A nanobody against a deazaflavin-dependent nitroreductase

The target is a nitroreductase family deazaflavin-dependent oxidoreductase from Actinomycetota. The site consists of a short helix, neighbouring strands and the loops around them.

Target sequence: MHQSGVSGDGAAWPAEALDAPFAYLTTTGRVSGRPHRIEIWFALDGQRVFLMSGGRDRSDWVKNLMVTPEATVEIAGVRRSGRAVVVGTESPDDALARRLLVSKYQRRDELRDWGVRSLPVVIEVG

Starting nanobody: QVQLQESGGGLVQAGGSLRLSCAASGNIEPIFAFGWYRQAPGKEREFVAAIFQDGDTYYADSVKGRFTISRDNAKNTVYLQMNSLKPEDTAVYYCASNFRRYWGQGTQVTVSS

Co-folded model of the target and the binder:
Amino acid sequence: MHQSGVSGDGAAWPAEALDAPFAYLTTTGRVSGRPHRIEIWFALDGQRVFLMSGGRDRSDWVKNLMVTPEATVEIAGVRRSGRAVVVGTESPDDALARRLLVSKYQRRDELRDWGVRSLPVVIEVG
Amino acid sequence: QVQLQESGGGLVQAGGSLRLSCAASGNIEPIFAFGWYRQAPGKEREFVAAIFQDGDTYYADSVKGRFTISRDNAKNTVYLQMNSLKPEDTAVYYCASNFRRYWGQGTQVTVSS
Repeated sequence: MHQSGVSGDGAAWPAEALDAPFAYLTTTGRVSGRPHRIEIWFALDGQRVFLMSGGRDRSDWVKNLMVTPEATVEIAGVRRSGRAVVVGTESPDDALARRLLVSKYQRRDELRDWGVRSLPVVIEVG
Repeated sequence: QVQLQESGGGLVQAGGSLRLSCAASGNIEPIFAFGWYRQAPGKEREFVAAIFQDGDTYYADSVKGRFTISRDNAKNTVYLQMNSLKPEDTAVYYCASNFRRYWGQGTQVTVSS
């Protein structure tokens, strides 16, 4: 059974994705050109996938996206194609990313520094 | 919004050199990466070189050893030094920043034999 034209196939995540412990991000290797799949923390805001890099712009997945911003995100067994977008410093999305990621994963105050110093990256799924 | 402007293109004989510049302006976000891309007539745009804020560089195989990418963070400018130019390097050269979100308008490089 299919529902042609239902935006869920390009936008919505299933309810169980909200609380999934990890996403699986596939980027294009900037040297190899091959897919590189990693397990990563994430938070959802509607269809948008918020990620944070503790290594900031030095992490391999961020560097891969800087060259090839198209990516695949899999959450709770559902795969969606998306594109990394700029998150402006001091923008509402910058603050939102930090709030969502820290609130989802922090058990005590151990993520305060990570939440402040990390680089947010948003994947817009579409 | 970031605006990118390329300069330094032109006509040069094979074996010659050119230096391209790309200056970033506007409401500047941190620019973690600059890239150079090129598009020859009838071809798709292809990657040439990238430089990251930490100094890492990456090059397409076709230009390794001949092209050098560098950046001046104080000026928000990236450069492409192109040596030993060949007719197959003829293309419009574009710079791009972070996630290829912003592109310059391009600068023509023509290498005559």

Numbering runs sequentially along each chain, not by an antibody scheme. All structures and effects here are computed by structure prediction, and none is measured.

The target's helix presents Lys63, Leu65, Met66 and Val67, with a hydrophobic stretch from Ala84 to Val86 nearby. The nanobody starts with CDR2 beside Lys63, CDR3 along that stretch, and residues from all three CDRs around Met66.

The first step is Arg100Gln, and affinity is predicted to increase. In CDR3, Arg100 forms a salt bridge with the target's Glu70 but also lies near the like-charged Arg83. Glutamine gives up that bridge and a backbone hydrogen bond to Arg83, keeps the contact with Pro69, and hydrogen-bonds to the backbone of Val67. Relief of repulsion and the new bond plausibly outweigh the losses. Gln100 enters the working design.

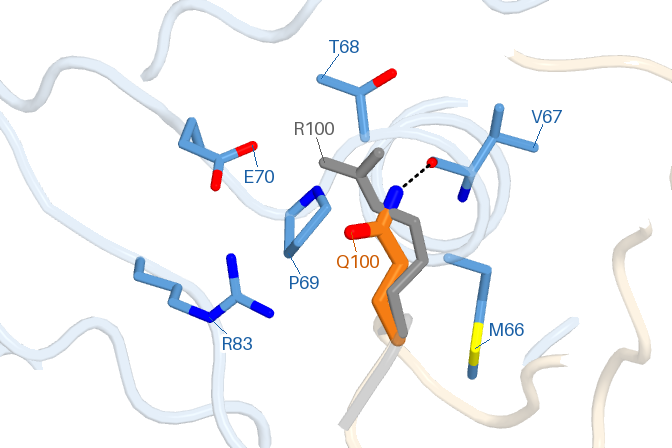
Arg100Gln near the target's Val67, Pro69, Glu70 and Arg83, with the old side chain gray, the new one orange and target residues blue. Dashes in these pictures mark polar contacts in a single prediction; only those that persist from model to model count as bonds in the text.

Asp54Ser comes next and is modelled as a large regression from the working design. This CDR2 aspartate pairs with the target's Arg58 and Lys63. Neutral serine cannot form those salt bridges, which may be why the variant finds no reliable binding position.

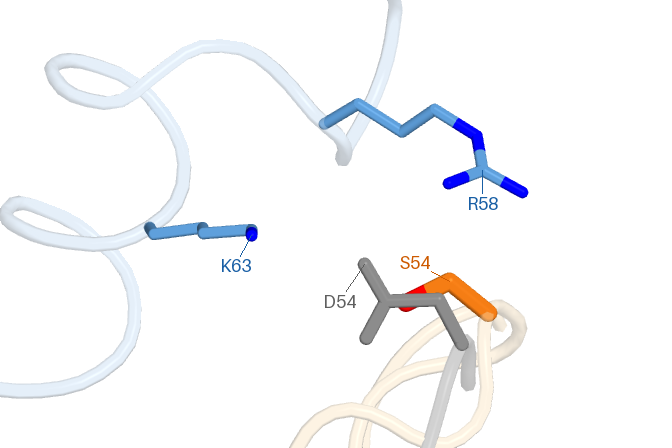
Asp54Ser beside the target's Arg58 and Lys63.

With Phe52Leu, the binder is expected to grip far more loosely. The CDR2 ring spans the target's Arg30, Lys63, Met66 and Val67, whereas leucine reaches only Lys63 and Met66. The binder's Arg101 also leaves Val86. A smaller side chain seems unable to cover this patch.

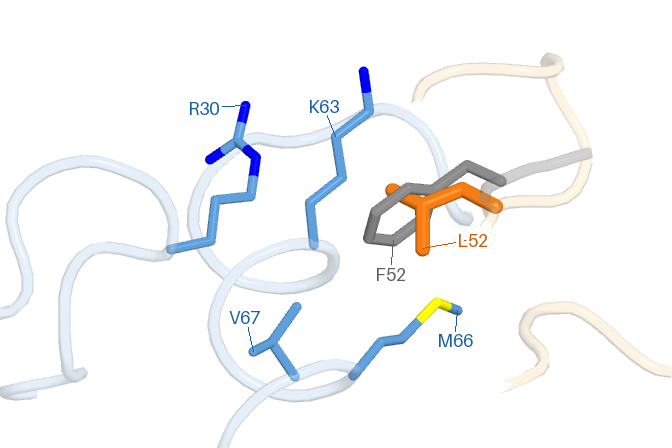
Phe52Leu among the target's Arg30, Lys63, Met66 and Val67.

For Asp54Ser/Phe99Leu, predicted affinity falls steeply. Ser54 only grazes the target's Asp57, with both salt bridges gone. In CDR3, Phe99 lies against Leu65, Met66, Ala84, Val85, Val86 and Val121 of the target; leucine gains Val62 but loses Ala84 and Val85. The serine is damaging enough alone to account for the result.

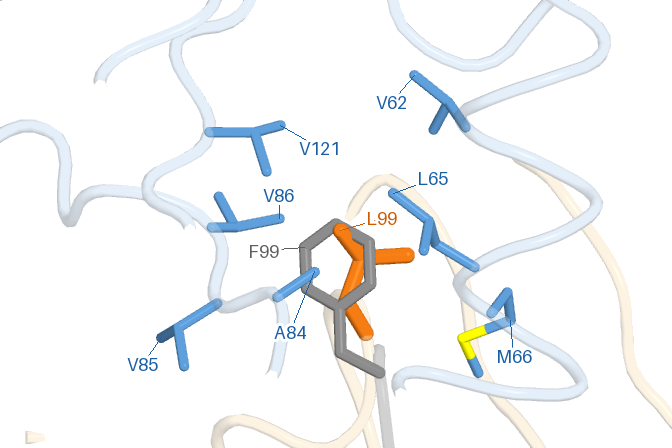
Phe99Leu with the target's Val62, Leu65, Met66, Ala84 to Val86 and Val121.

Phe99Leu alone is computed to be a regression, though a milder one. Leucine again misses the target's Ala84 and Val85. The binder's Phe32 also slips off Met66, and its Phe52 off Arg30, suggesting that the ring at 99 helps seat the other loops.

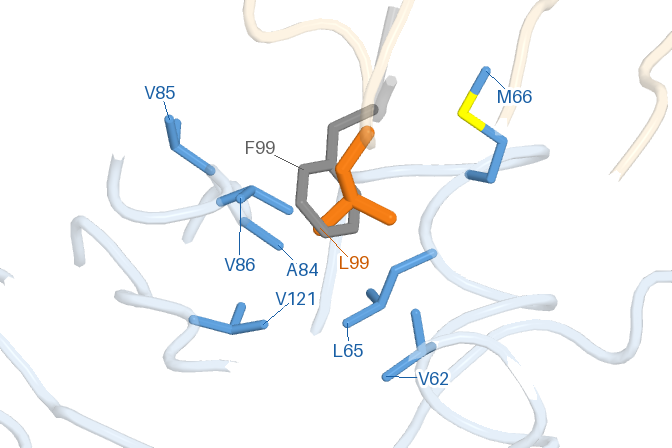
Phe99Leu between the target's Leu65 and Met66 and its Ala84 to Val86.

Under Ala33Leu/Phe99Leu, the modelled grip is much looser. In CDR1, Leu33 touches the target's Met66 just as alanine does, while Leu99 retains only Leu65, Met66 and Val86. The added bulk brings no new partner and appears to deepen the loss.

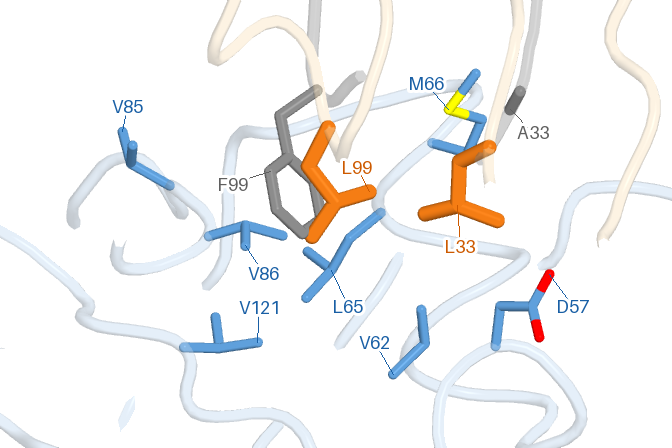
Ala33Leu/Phe99Leu around the target's Leu65, Met66 and Val86.

Phe99Tyr/Tyr102Trp is predicted to raise affinity. Tyr99 keeps the ring's contacts except Val121 and adds a backbone-to-backbone hydrogen bond with the target's Met66. Further along CDR3, Trp102 rests on Val86, which the smaller tyrosine hardly reaches. In CDR1, Glu29 gains contact with Gly88 and hydrogen bonds to Thr89. Neither replacement can be credited separately, and both join the working design.

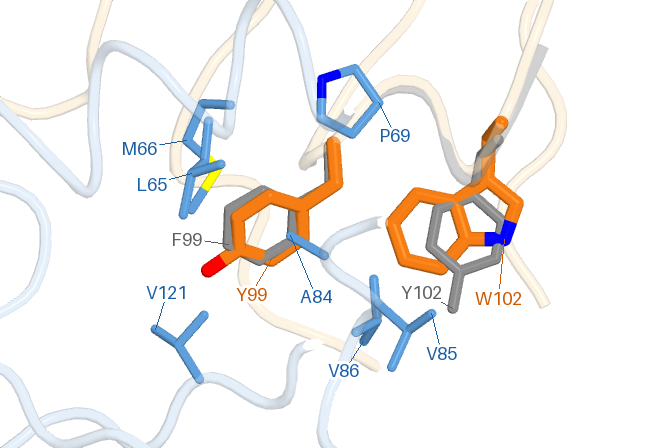
Phe99Tyr/Tyr102Trp near the target's Leu65, Met66 and Ala84 to Val86.

The reversal Gln100Arg is modelled as a large setback. It replaces the amide that bonds to the target's Val67 backbone and returns a positive charge to the vicinity of Arg83. No dependable complex emerges. Arginine does dock in the starting design, so repulsion alone does not explain the size of this loss.

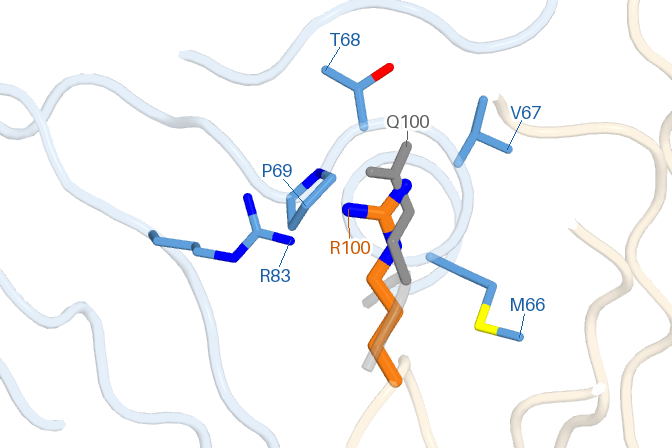
Gln100Arg near the target's Val67, Pro69 and Arg83.

Once Tyr99Gln is made, the binder is expected to hold on far more weakly. Glutamine keeps the backbone bond to the target's Met66 and gains Pro69 and a backbone bond to Arg83, but loses Ala84 and Val85. The binder's Arg101 and Trp102 both leave Val86. A flexible polar chain seems a poor substitute for a ring on this hydrophobic surface.

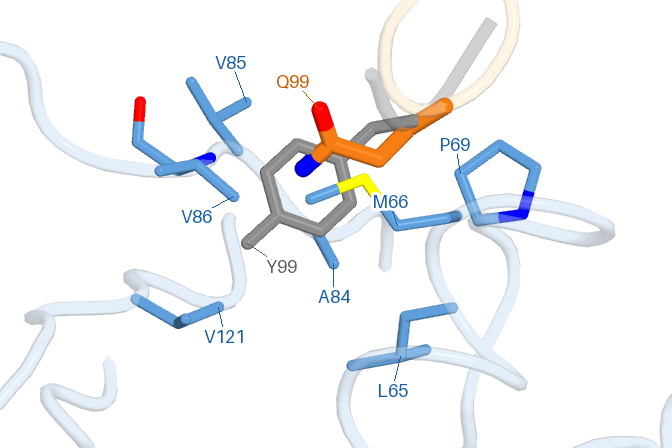
Tyr99Gln with the target's Leu65, Met66, Pro69 and Ala84 to Val86.

With Tyr99Leu, predicted affinity drops sharply. Leucine touches only the target's Met66 and Val67, without the backbone bond, and Arg101 and Trp102 again lose Val86. Being hydrophobic is apparently not enough here.

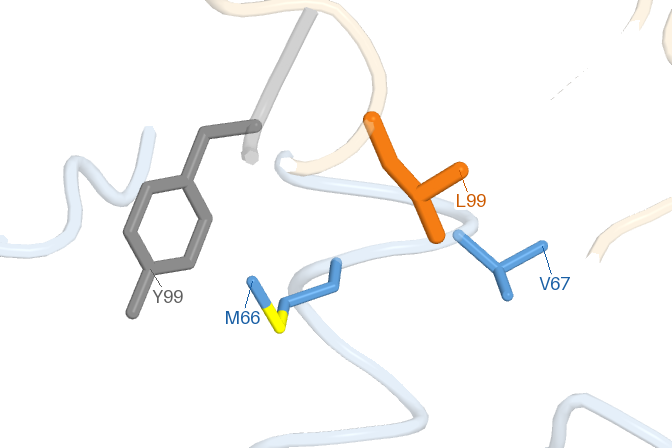
Tyr99Leu by the target's Met66 and Val67, with the old binder laid onto the new pose.

Ala33Leu/Tyr99Leu is computed to fall short of the working design, though by less than Tyr99Leu alone. Leu33 reaches the target's Val67 as well as Met66, and Leu99 keeps all of tyrosine's partners and its backbone bond. That recovery may soften the loss, but the contacts do not explain the remaining deficit.

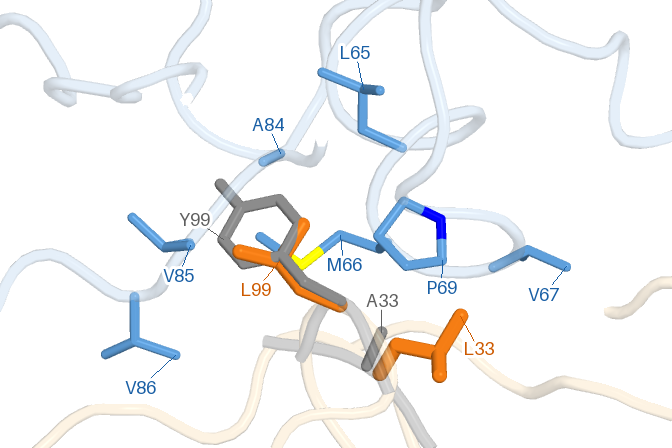
Ala33Leu/Tyr99Leu near the target's Met66, Val67 and Ala84 to Val86.

Given Asp54Ser/Tyr99Leu, the expected grip is far looser. Leu99 retains its hydrophobic partners but lacks the backbone bond to the target's Met66. Ser54 loses the contact with Arg58 and merely brushes Lys63, where aspartate makes a salt bridge. Each replacement is also unfavourable singly, so either could be responsible.

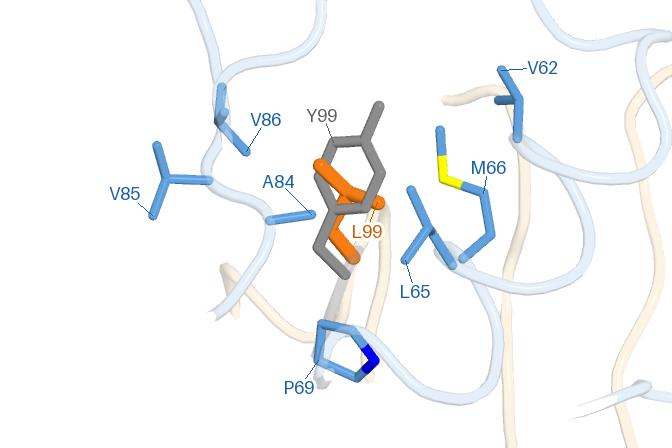
Tyr99Leu with the target's Leu65, Met66 and Ala84 to Val86.

For Asp54Ser/Tyr58Ile, affinity is predicted to decrease greatly. Ser54 trades the salt bridge for a hydrogen bond to the target's Asp57. In CDR2, Tyr58 hydrogen-bonds to Arg30 and lies against it and Val31; isoleucine touches Arg30 and Lys63 but cannot make that bond. Glu29 also loses Gly88 and Thr89. With the serine present, isoleucine's own cost is unknown.

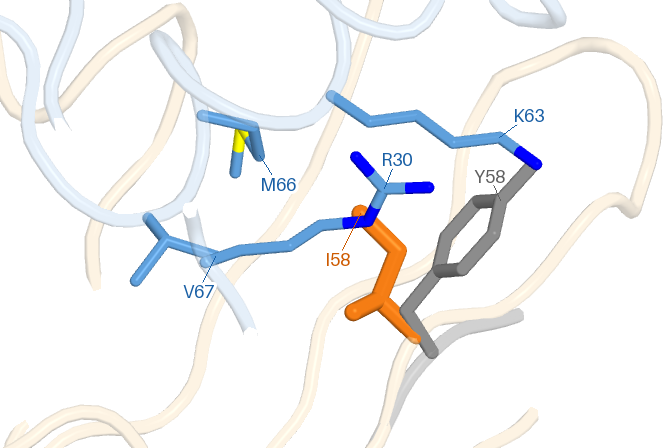
Tyr58Ile near the target's Arg30 and Lys63, with the old binder laid onto the new pose.

Phe52Leu, now on the design carrying Tyr99 and Trp102, is modelled as a major regression. Without the ring across the target's Arg30, Lys63, Met66 and Val67, the binder has no convincing placement. The revised CDR3 does not appear to compensate.

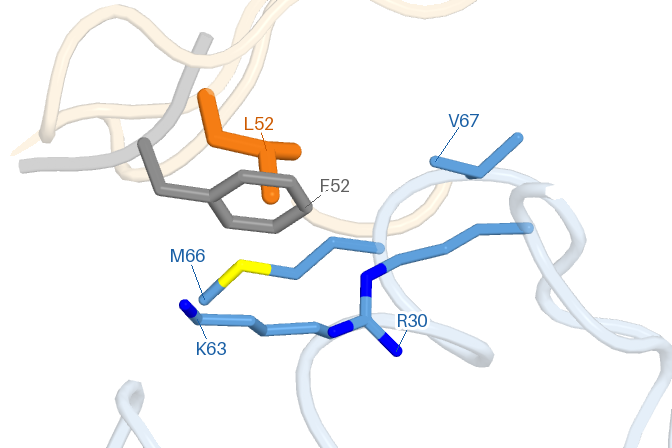
Phe52Leu among the target's Arg30, Lys63, Met66 and Val67.

After Phe52Pro/Tyr99Trp, the binder is expected to grip much less tightly. No trustworthy pose remains to inspect. Proline removes the ring from the target's helix and constrains the CDR2 backbone, while tryptophan enlarges the side chain beside Leu65 and Met66. Losing Phe52 could suffice, so Trp99 cannot be judged separately.

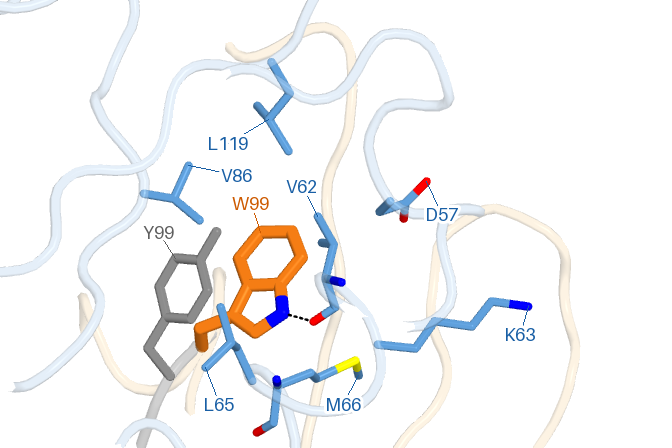
Tyr99Trp near the target's Val62, Leu65, Met66 and Val86.

With Glu29Asp/Gln100Tyr, predicted affinity declines steeply. The shorter Asp29 scarcely reaches the target's Thr89, losing both the hydrogen bonds there and the contact with Gly88. Tyr100 lies against Pro69 and Arg83 but lacks the bond to Val67. The whole binder shifts, taking Phe32 off Met66 and Phe52 off Arg30. Either replacement might cause this.

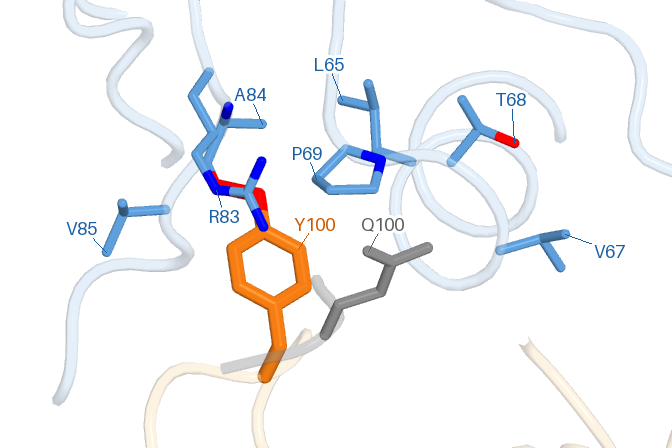
Gln100Tyr near the target's Val67, Pro69 and Arg83.

Ala33Leu alone is computed to be a large step backward. Alanine sits directly against the target's Met66, and with leucine no credible complex forms. Crowding is a possible cause, but it would have to depend on the neighbours, since Leu33 does dock when position 99 is also leucine.

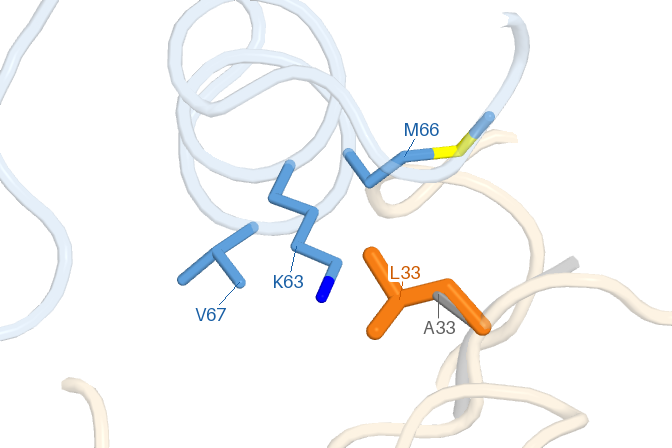
Ala33Leu by the target's Lys63, Met66 and Val67, with the variant laid onto the earlier design's pose.

Once Phe32Arg is made, the modelled grip is far weaker. This CDR1 ring lies against the target's Asp57, Met66 and Leu119. Arginine loses those contacts and, instead of pairing with Asp57, sits near the positive Arg56. Glu29 also leaves Gly88, and Trp102 leaves Val86. Lost packing and repulsion probably both contribute.

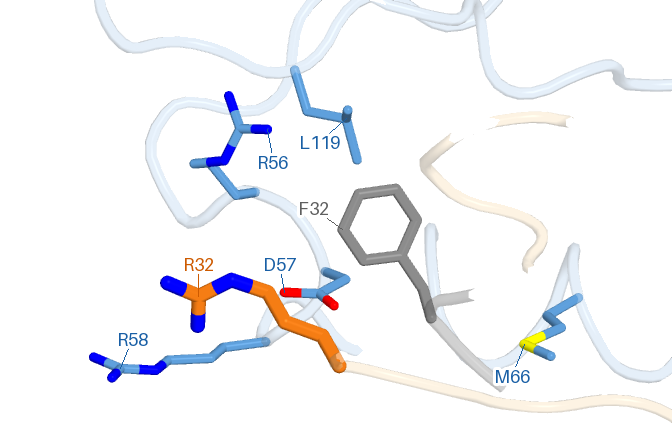
Phe32Arg among the target's Arg56, Asp57, Met66 and Leu119.

The best design overall carries Phe99Tyr/Arg100Gln/Tyr102Trp. It is predicted to bind far better than the starting nanobody, with a confidently modelled interface.

Final nanobody: QVQLQESGGGLVQAGGSLRLSCAASGNIEPIFAFGWYRQAPGKEREFVAAIFQDGDTYYADSVKGRFTISRDNAKNTVYLQMNSLKPEDTAVYYCASNYQRWWGQGTQVTVSS

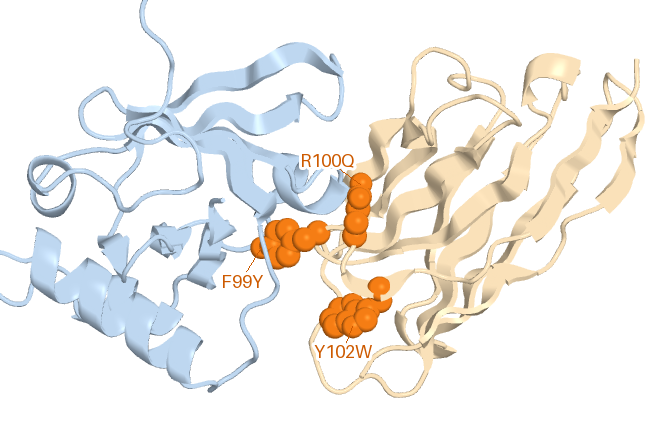
The final complex, with the target pale blue, the binder pale orange and side chains that differ from the start as orange spheres.

The predictions favour aromatic rings around the target's Met66: Phe32 toward Leu119, Phe52 across the helix to Arg30, and a ring at 99 extending to Ala84 through Val86. Tyr99 does best, in combination with Trp102 on Val86. Alongside these rings, the binder's position 33 is best kept small.

Around that core, the predictions favour an acid at binder position 54, facing the target's Lys63 together with Asp56, and a neutral glutamine at 100 that bonds to the Val67 backbone. Glu29 and Tyr58 supply hydrogen bonds at the edges and are reasonable to keep, although neither is tested alone. The replacements to avoid are leucine at 52 or 99, glutamine at 99, serine at 54, leucine at 33 beside Tyr99, and arginine at 32 or 100, where the target already presents a positive charge.